# Reading a nanobody's interface with glucokinase

Target, Zymomonas mobilis glucokinase (UniProt P21908): MEIVAIDIGGTHARFSIAEVSNGRVLSLGEETTFKTAEHASLQLAWERFGEKLGRPLPRAAAIAWAGPVHGEVLKLTNNPWVLRPATLNEKLDIDTHVLINDFGAVAHAVAHMDSSYLDHICGPDEALPSDGVITILGPGTGLGVAHLLRTEGRYFVIETEGGHIDFAPLDRLEDKILARLRERFRRVSIERIISGPGLGNIYEALAAIEGVPFSLLDDIKLWQMALEGKDNLAEAALDRFCLSLGAIAGDLALAQGATSVVIGGGVGLRIASHLPESGFRQRFVSKGRFERVMSKIPVKLITYPQPGLLGAAAAYANKYSEVE

Starting binder, a 121-residue nanobody: EVQLVESGGRLVRTGGSLRLSCAASGKRMASYAMGWFRQAPGKEREVVAAISWAGGYTWHADFVKGRFTISRDNAKNTVYLQMNSLKPEDTAVYYCAAGSYYETLSEYDYWGQGTQVTVSS

Numbering runs sequentially along each chain, with no antibody scheme. Every residue named below with a number of 171 or higher belongs to the target, and the others belong to the binder.

The site is mostly helical. In the starting design, the binder's CDR1 loop lies along the target's E235, D239 and R240 and reaches the stretch from E277 to Q282. CDR2 gathers around the target's E210 and sets W53 against L173, L206, I209 and A236. CDR3 meets the charged target residues D171, R172 and K176.

All structures and binding effects described here are computed predictions rather than measurements. Each trial mutates the best design so far, called the template, and is judged against it.

## The central helices and their charged edge

Q: Were the binder to carry S31L/S52H, how would it fare relative to the template?

A: Likely far worse. In the template, S31 hydrogen-bonds to the target's D239 and R240, and S52 to E210. The variant cannot be placed reliably on the target, so its contacts are unknown. Larger side chains may crowd these close polar contacts, but the trial does not separate the two mutations. Neither is kept.

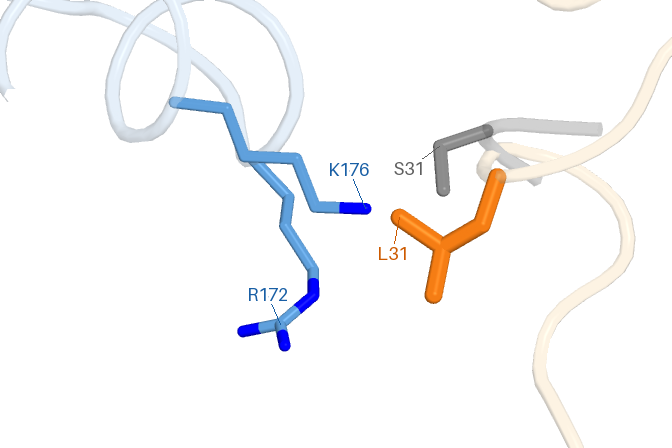
S31L with the old binder laid onto the new pose, showing the old side chain in gray, the new one in orange and target residues R172 and K176 in blue. The close-ups each come from a single predicted structure, whose polar contacts are dashed; the description keeps to bonds found in a majority of the models.

Q: Does W53Y/S100W bring about stronger binding than the template's?

A: No, predicted binding weakens sharply. The template's W53 covers the target's hydrophobic patch and hydrogen-bonds to E210, while S100 rests against D171. No dependable complex emerges for the variant. Tyrosine may cover the patch less fully, tryptophan may be too large at 100, or both. The starting design remains the template.

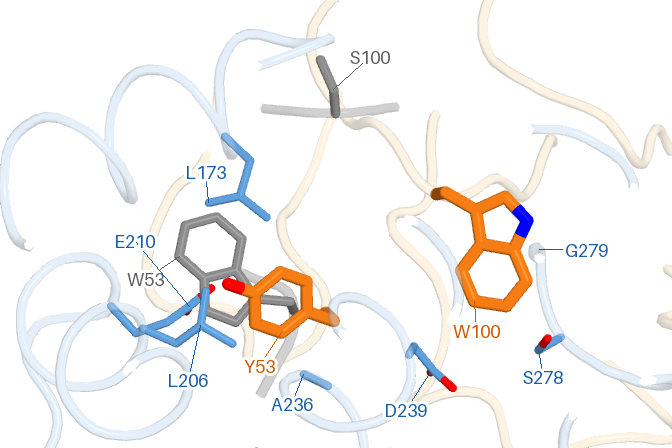
W53Y/S100W, shown with target residues including L173, L206, E210 and A236.

Q: Is binding lower or higher after S31G/Y101W?

A: Much higher, by prediction. G31 gives up serine's side-chain contacts but keeps the backbone hydrogen bonds to the target's D239 and R240. W101 lies against R172 and K176, as tyrosine did, and also reaches L173 and I209. Elsewhere, the binder's Y32 now touches L243, and W53 gains a hydrogen bond to the backbone of L206.

The larger ring plausibly buries more hydrophobic surface, and glycine may let CDR1 settle closer, although neither mutation can be credited alone. Both enter the template.

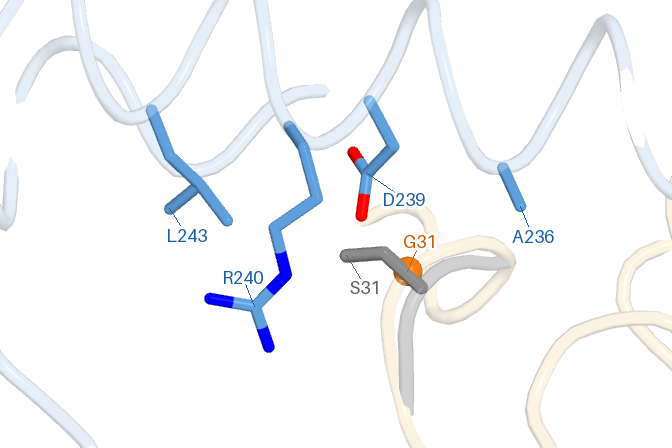
S31G, shown with target residues A236, D239, R240 and L243.

## CDR3 and the start of CDR1

Q: Does the R28K/W101Y variant gain or lose affinity for the target?

A: It is predicted to lose a great deal. The template's R28 lies against the target's H274 and E277, with a hydrogen bond between its backbone and that of E277. W101 spans R172, L173, K176 and I209. The variant's placement is too uncertain to interpret. Lysine lacks arginine's flat guanidinium group and tyrosine has a smaller ring system, so either could cost packing. Both mutations are dropped.

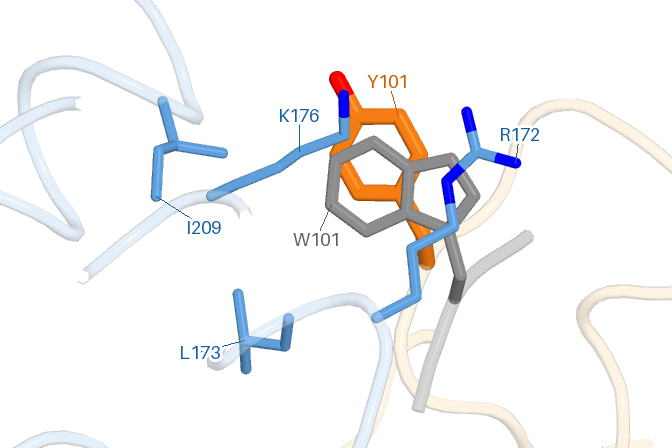
W101Y, shown with target residues R172, L173, K176 and I209.

Q: How would a binder carrying S100L/W101Y fare against the template?

A: Likely far worse, with no trustworthy bound arrangement. Leucine puts a bulky nonpolar group where serine meets the target's acidic D171, and tyrosine may give up the reach to L173 and I209. This trial and the previous one share W101Y, but each includes another mutation, so its own cost is unresolved. The template is unchanged.

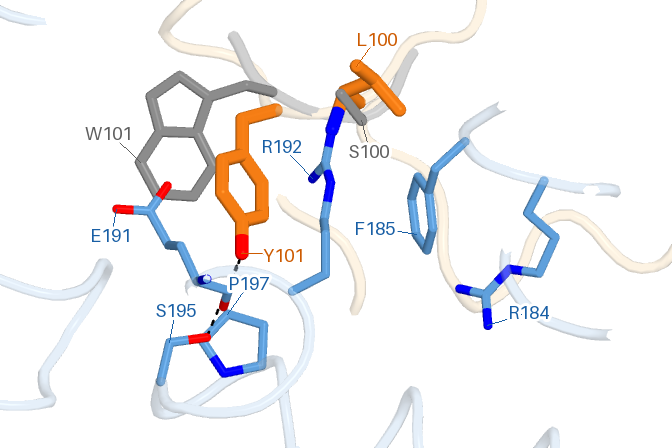
S100L/W101Y with the old binder laid onto the new pose, shown with target residues including R184, F185, E191 and R192.

Q: Does K27N bring about stronger binding than the template's?

A: No; predicted binding about matches it. K27 touches the target's G279 and hydrogen-bonds to Q282, whereas the shorter N27 touches S278. The model also loses W101's contact with L173, the salt bridge from the binder's E103 to R172, and the hydrogen bond from its Y110 to Q282. The contacts do not explain why these losses cost so little. K27 stays in the template.

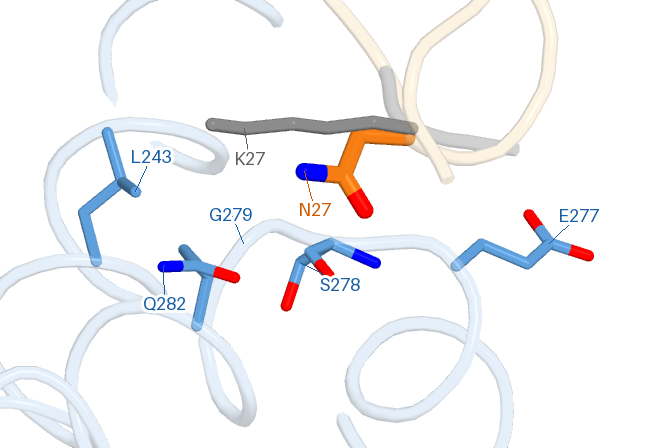
K27N, shown with target residues E277, S278, G279 and Q282.

Q: Is binding lower or higher after S100V?

A: Much lower in the prediction, and the binder finds no convincing position. This time the mutation at 100 stands alone. Valine branches close to the backbone and has no hydroxyl, so it may crowd the target's D171 while offering nothing to its polar surroundings. The mutations at 100 could therefore have contributed to the earlier paired losses. S100 is retained.

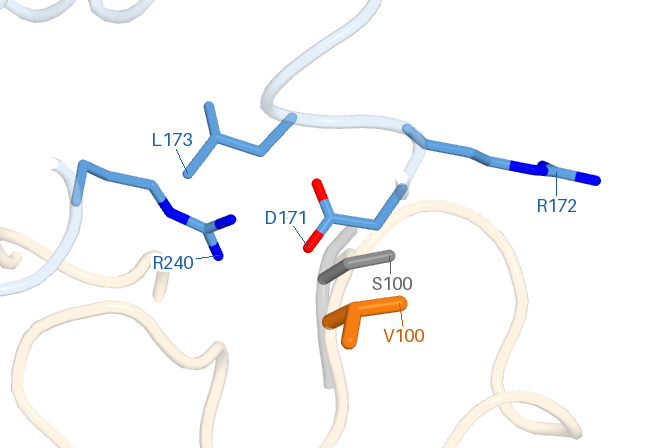
S100V, shown with target residues D171, R172, L173 and R240.

Q: Does the K27Q variant gain or lose affinity?

A: It gains predicted affinity. Q27 lies against both S278 and G279 of the target, where lysine touched G279 and asparagine S278. The hydrogen bonds to Q282 from binder positions 27 and 110 both disappear, so they seem dispensable. Glutamine, one methylene longer than asparagine, may have the reach to fit this surface while remaining polar. K27Q joins the template.

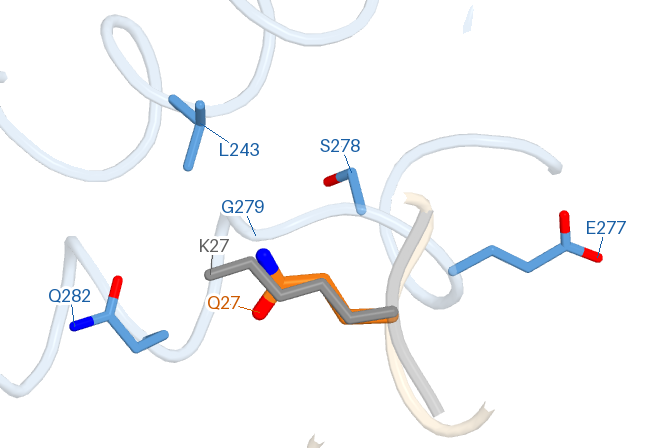
K27Q, shown with target residues E277, S278, G279 and Q282.

Q: Were the binder to carry S100N, how would it compare with the template?

A: Likely worse. Like serine in this template, N100 rests against the target's D171 and hydrogen-bonds to the backbone of R172. Elsewhere, the binder's Y110 regains its bond to Q282, and R28 loses a salt bridge with E235. Keeping the polar contact may be why asparagine costs less than valine did, while its extra bulk may shift the binder. The template keeps S100.

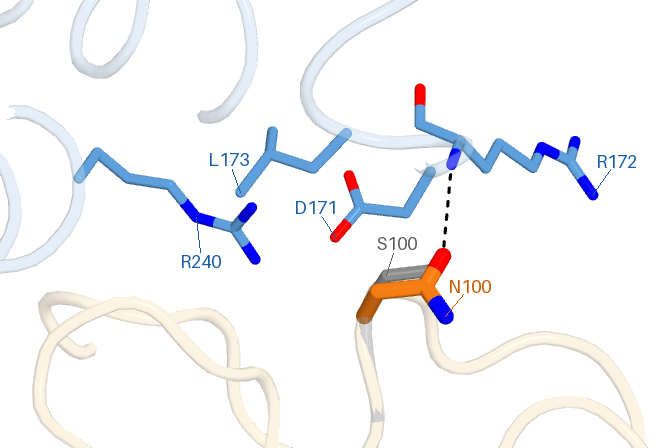
S100N, shown with target residues D171, R172, L173 and R240.

## CDR2 around the target's E210, and neighbouring CDR1

Q: Does A54S bring about stronger binding than the template's?

A: No; predicted binding is about the same. S54 keeps alanine's backbone hydrogen bonds to the target's E210 and N232 and its contacts with N232 and L233, and adds a side-chain bond to E210. However, the binder's G55 and G56 lose their backbone bonds to E210. Farther away, R28 trades its salt bridge with E235 for a hydrogen bond to H274, and Y110 bonds to Q282. Gains and losses appear to cancel, and the mutation is not kept.

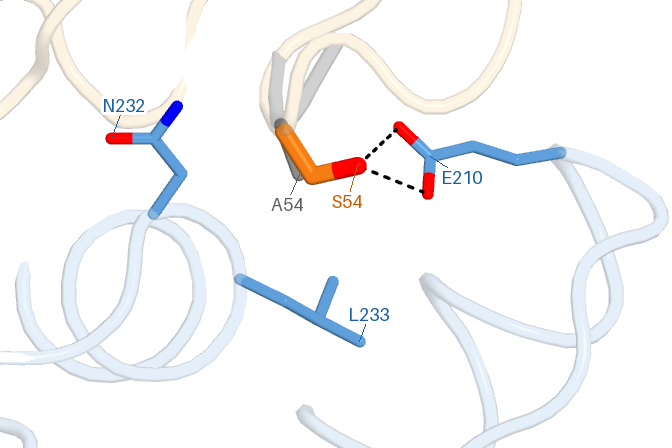
A54S, shown with target residues E210, N232 and L233.

Q: Is binding lower or higher after Q27L?

A: It is predicted to be far lower. Q27 lies along the target's S278 and G279, but the leucine variant yields no reliable complex for comparison. Lysine, asparagine and glutamine all have polar ends and are all accommodated, which suggests that this position needs polarity or dislikes leucine's shape. The known contacts do not account for so large a drop. Q27 stays.

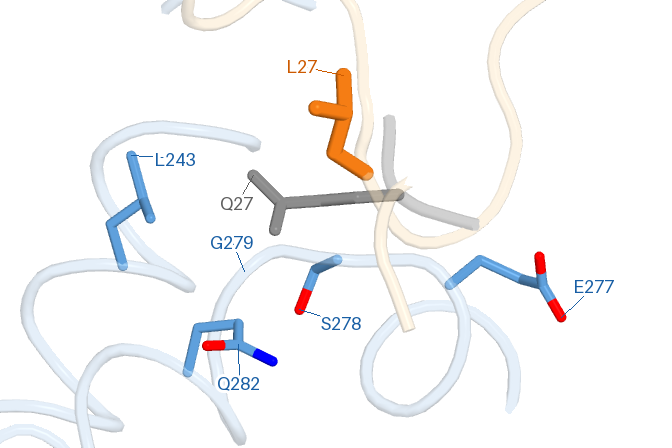
Q27L, shown with target residues E277, S278, G279 and Q282.

Q: Does the A54G variant gain or lose affinity?

A: It gains slightly, by prediction. G54 keeps the backbone hydrogen bond to the target's E210 but gives up alanine's contacts with N232 and L233. The binder's G55 loses its bond to E210, while Y57 comes to rest against that residue. Glycine's flexibility may let the loop sit more comfortably, though the contacts alone show no clear advantage. A54G enters the template.

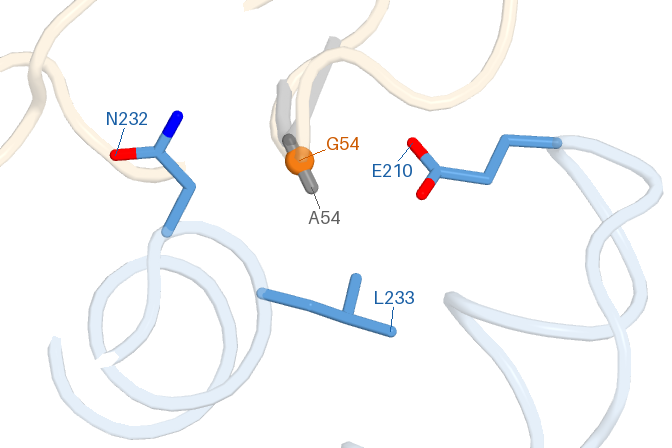
A54G, shown with target residues E210, N232 and L233.

Q: How would a binder carrying M29N fare relative to the template?

A: Likely far worse. M29 only grazes the target's D239, yet the variant has no well-defined binding position, so direct contact does not explain the result. Methionine may support the shape of CDR1 from within, a role that a shorter, polar asparagine would fill poorly. M29 is retained.

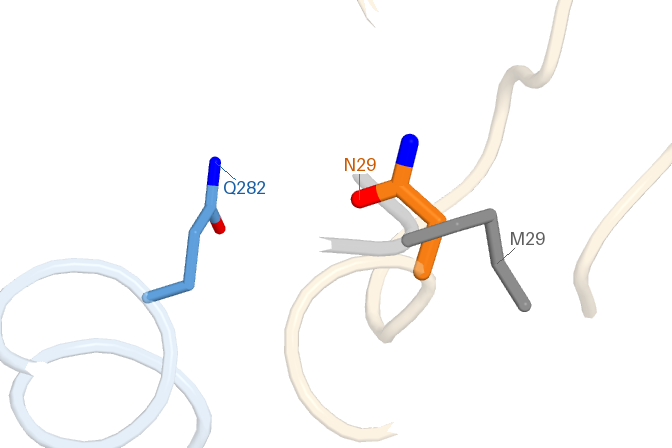
M29N with the old binder laid onto the new pose, shown with target residue Q282.

Q: Does W53R bring about stronger binding than the template's?

A: No, predicted binding weakens greatly. W53 nestles against the target's L173, L206, I209, E210 and A236, and hydrogen-bonds to E210 and the backbone of L206. Arginine could in principle pair with E210, but the variant cannot be placed with any certainty. A flexible, charged side chain is probably a poor substitute for a broad ring on this largely nonpolar patch. The template keeps W53.

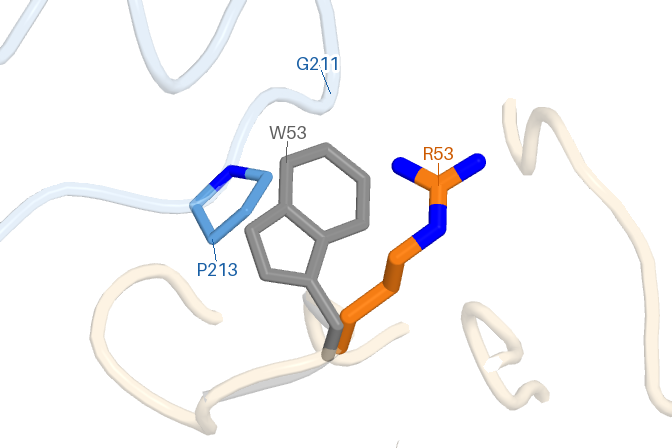
W53R with the old binder laid onto the new pose, shown with target residues G211 and P213.

## The whole interface

The best design carries K27Q/S31G/A54G/Y101W. It is predicted to bind far better than the starting design, and its interface is modelled with confidence.

Its sequence: EVQLVESGGRLVRTGGSLRLSCAASGQRMAGYAMGWFRQAPGKEREVVAAISWGGGYTWHADFVKGRFTISRDNAKNTVYLQMNSLKPEDTAVYYCAAGSWYETLSEYDYWGQGTQVTVSS

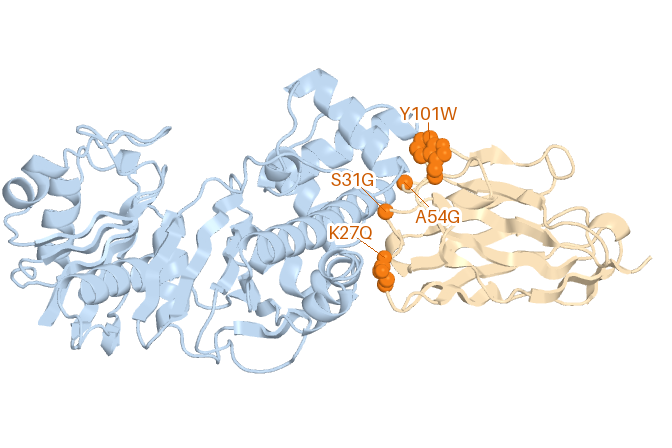
The whole final complex, with the target in pale blue, the binder in pale orange and the side chains that differ from the start as orange spheres.

The predictions favor a binder that sets large aromatic side chains, W53 and W101, against the target's hydrophobic surface around L173 and I209. Polar contacts surround them. The binder's S52 and CDR2 backbone hold E210, the backbone at 31 meets D239 and R240, R28 lies along E277, and the acidic E103 and E107 pair with R172.

They also favor small residues where the loops approach the target: serine at 100, glycine by a slight margin at 54, and glycine at 31, whose benefit is seen only together with W101. Position 27 does best with a polar side chain, glutamine above the others tried, and M29 is worth keeping despite its minimal contact.

The predictions argue against larger or nonpolar residues at 100, leucine at 27, asparagine at 29 and arginine at 53. Enlarging 31 and 52 together is also disfavored, as is pairing lysine at 28 with tyrosine at 101.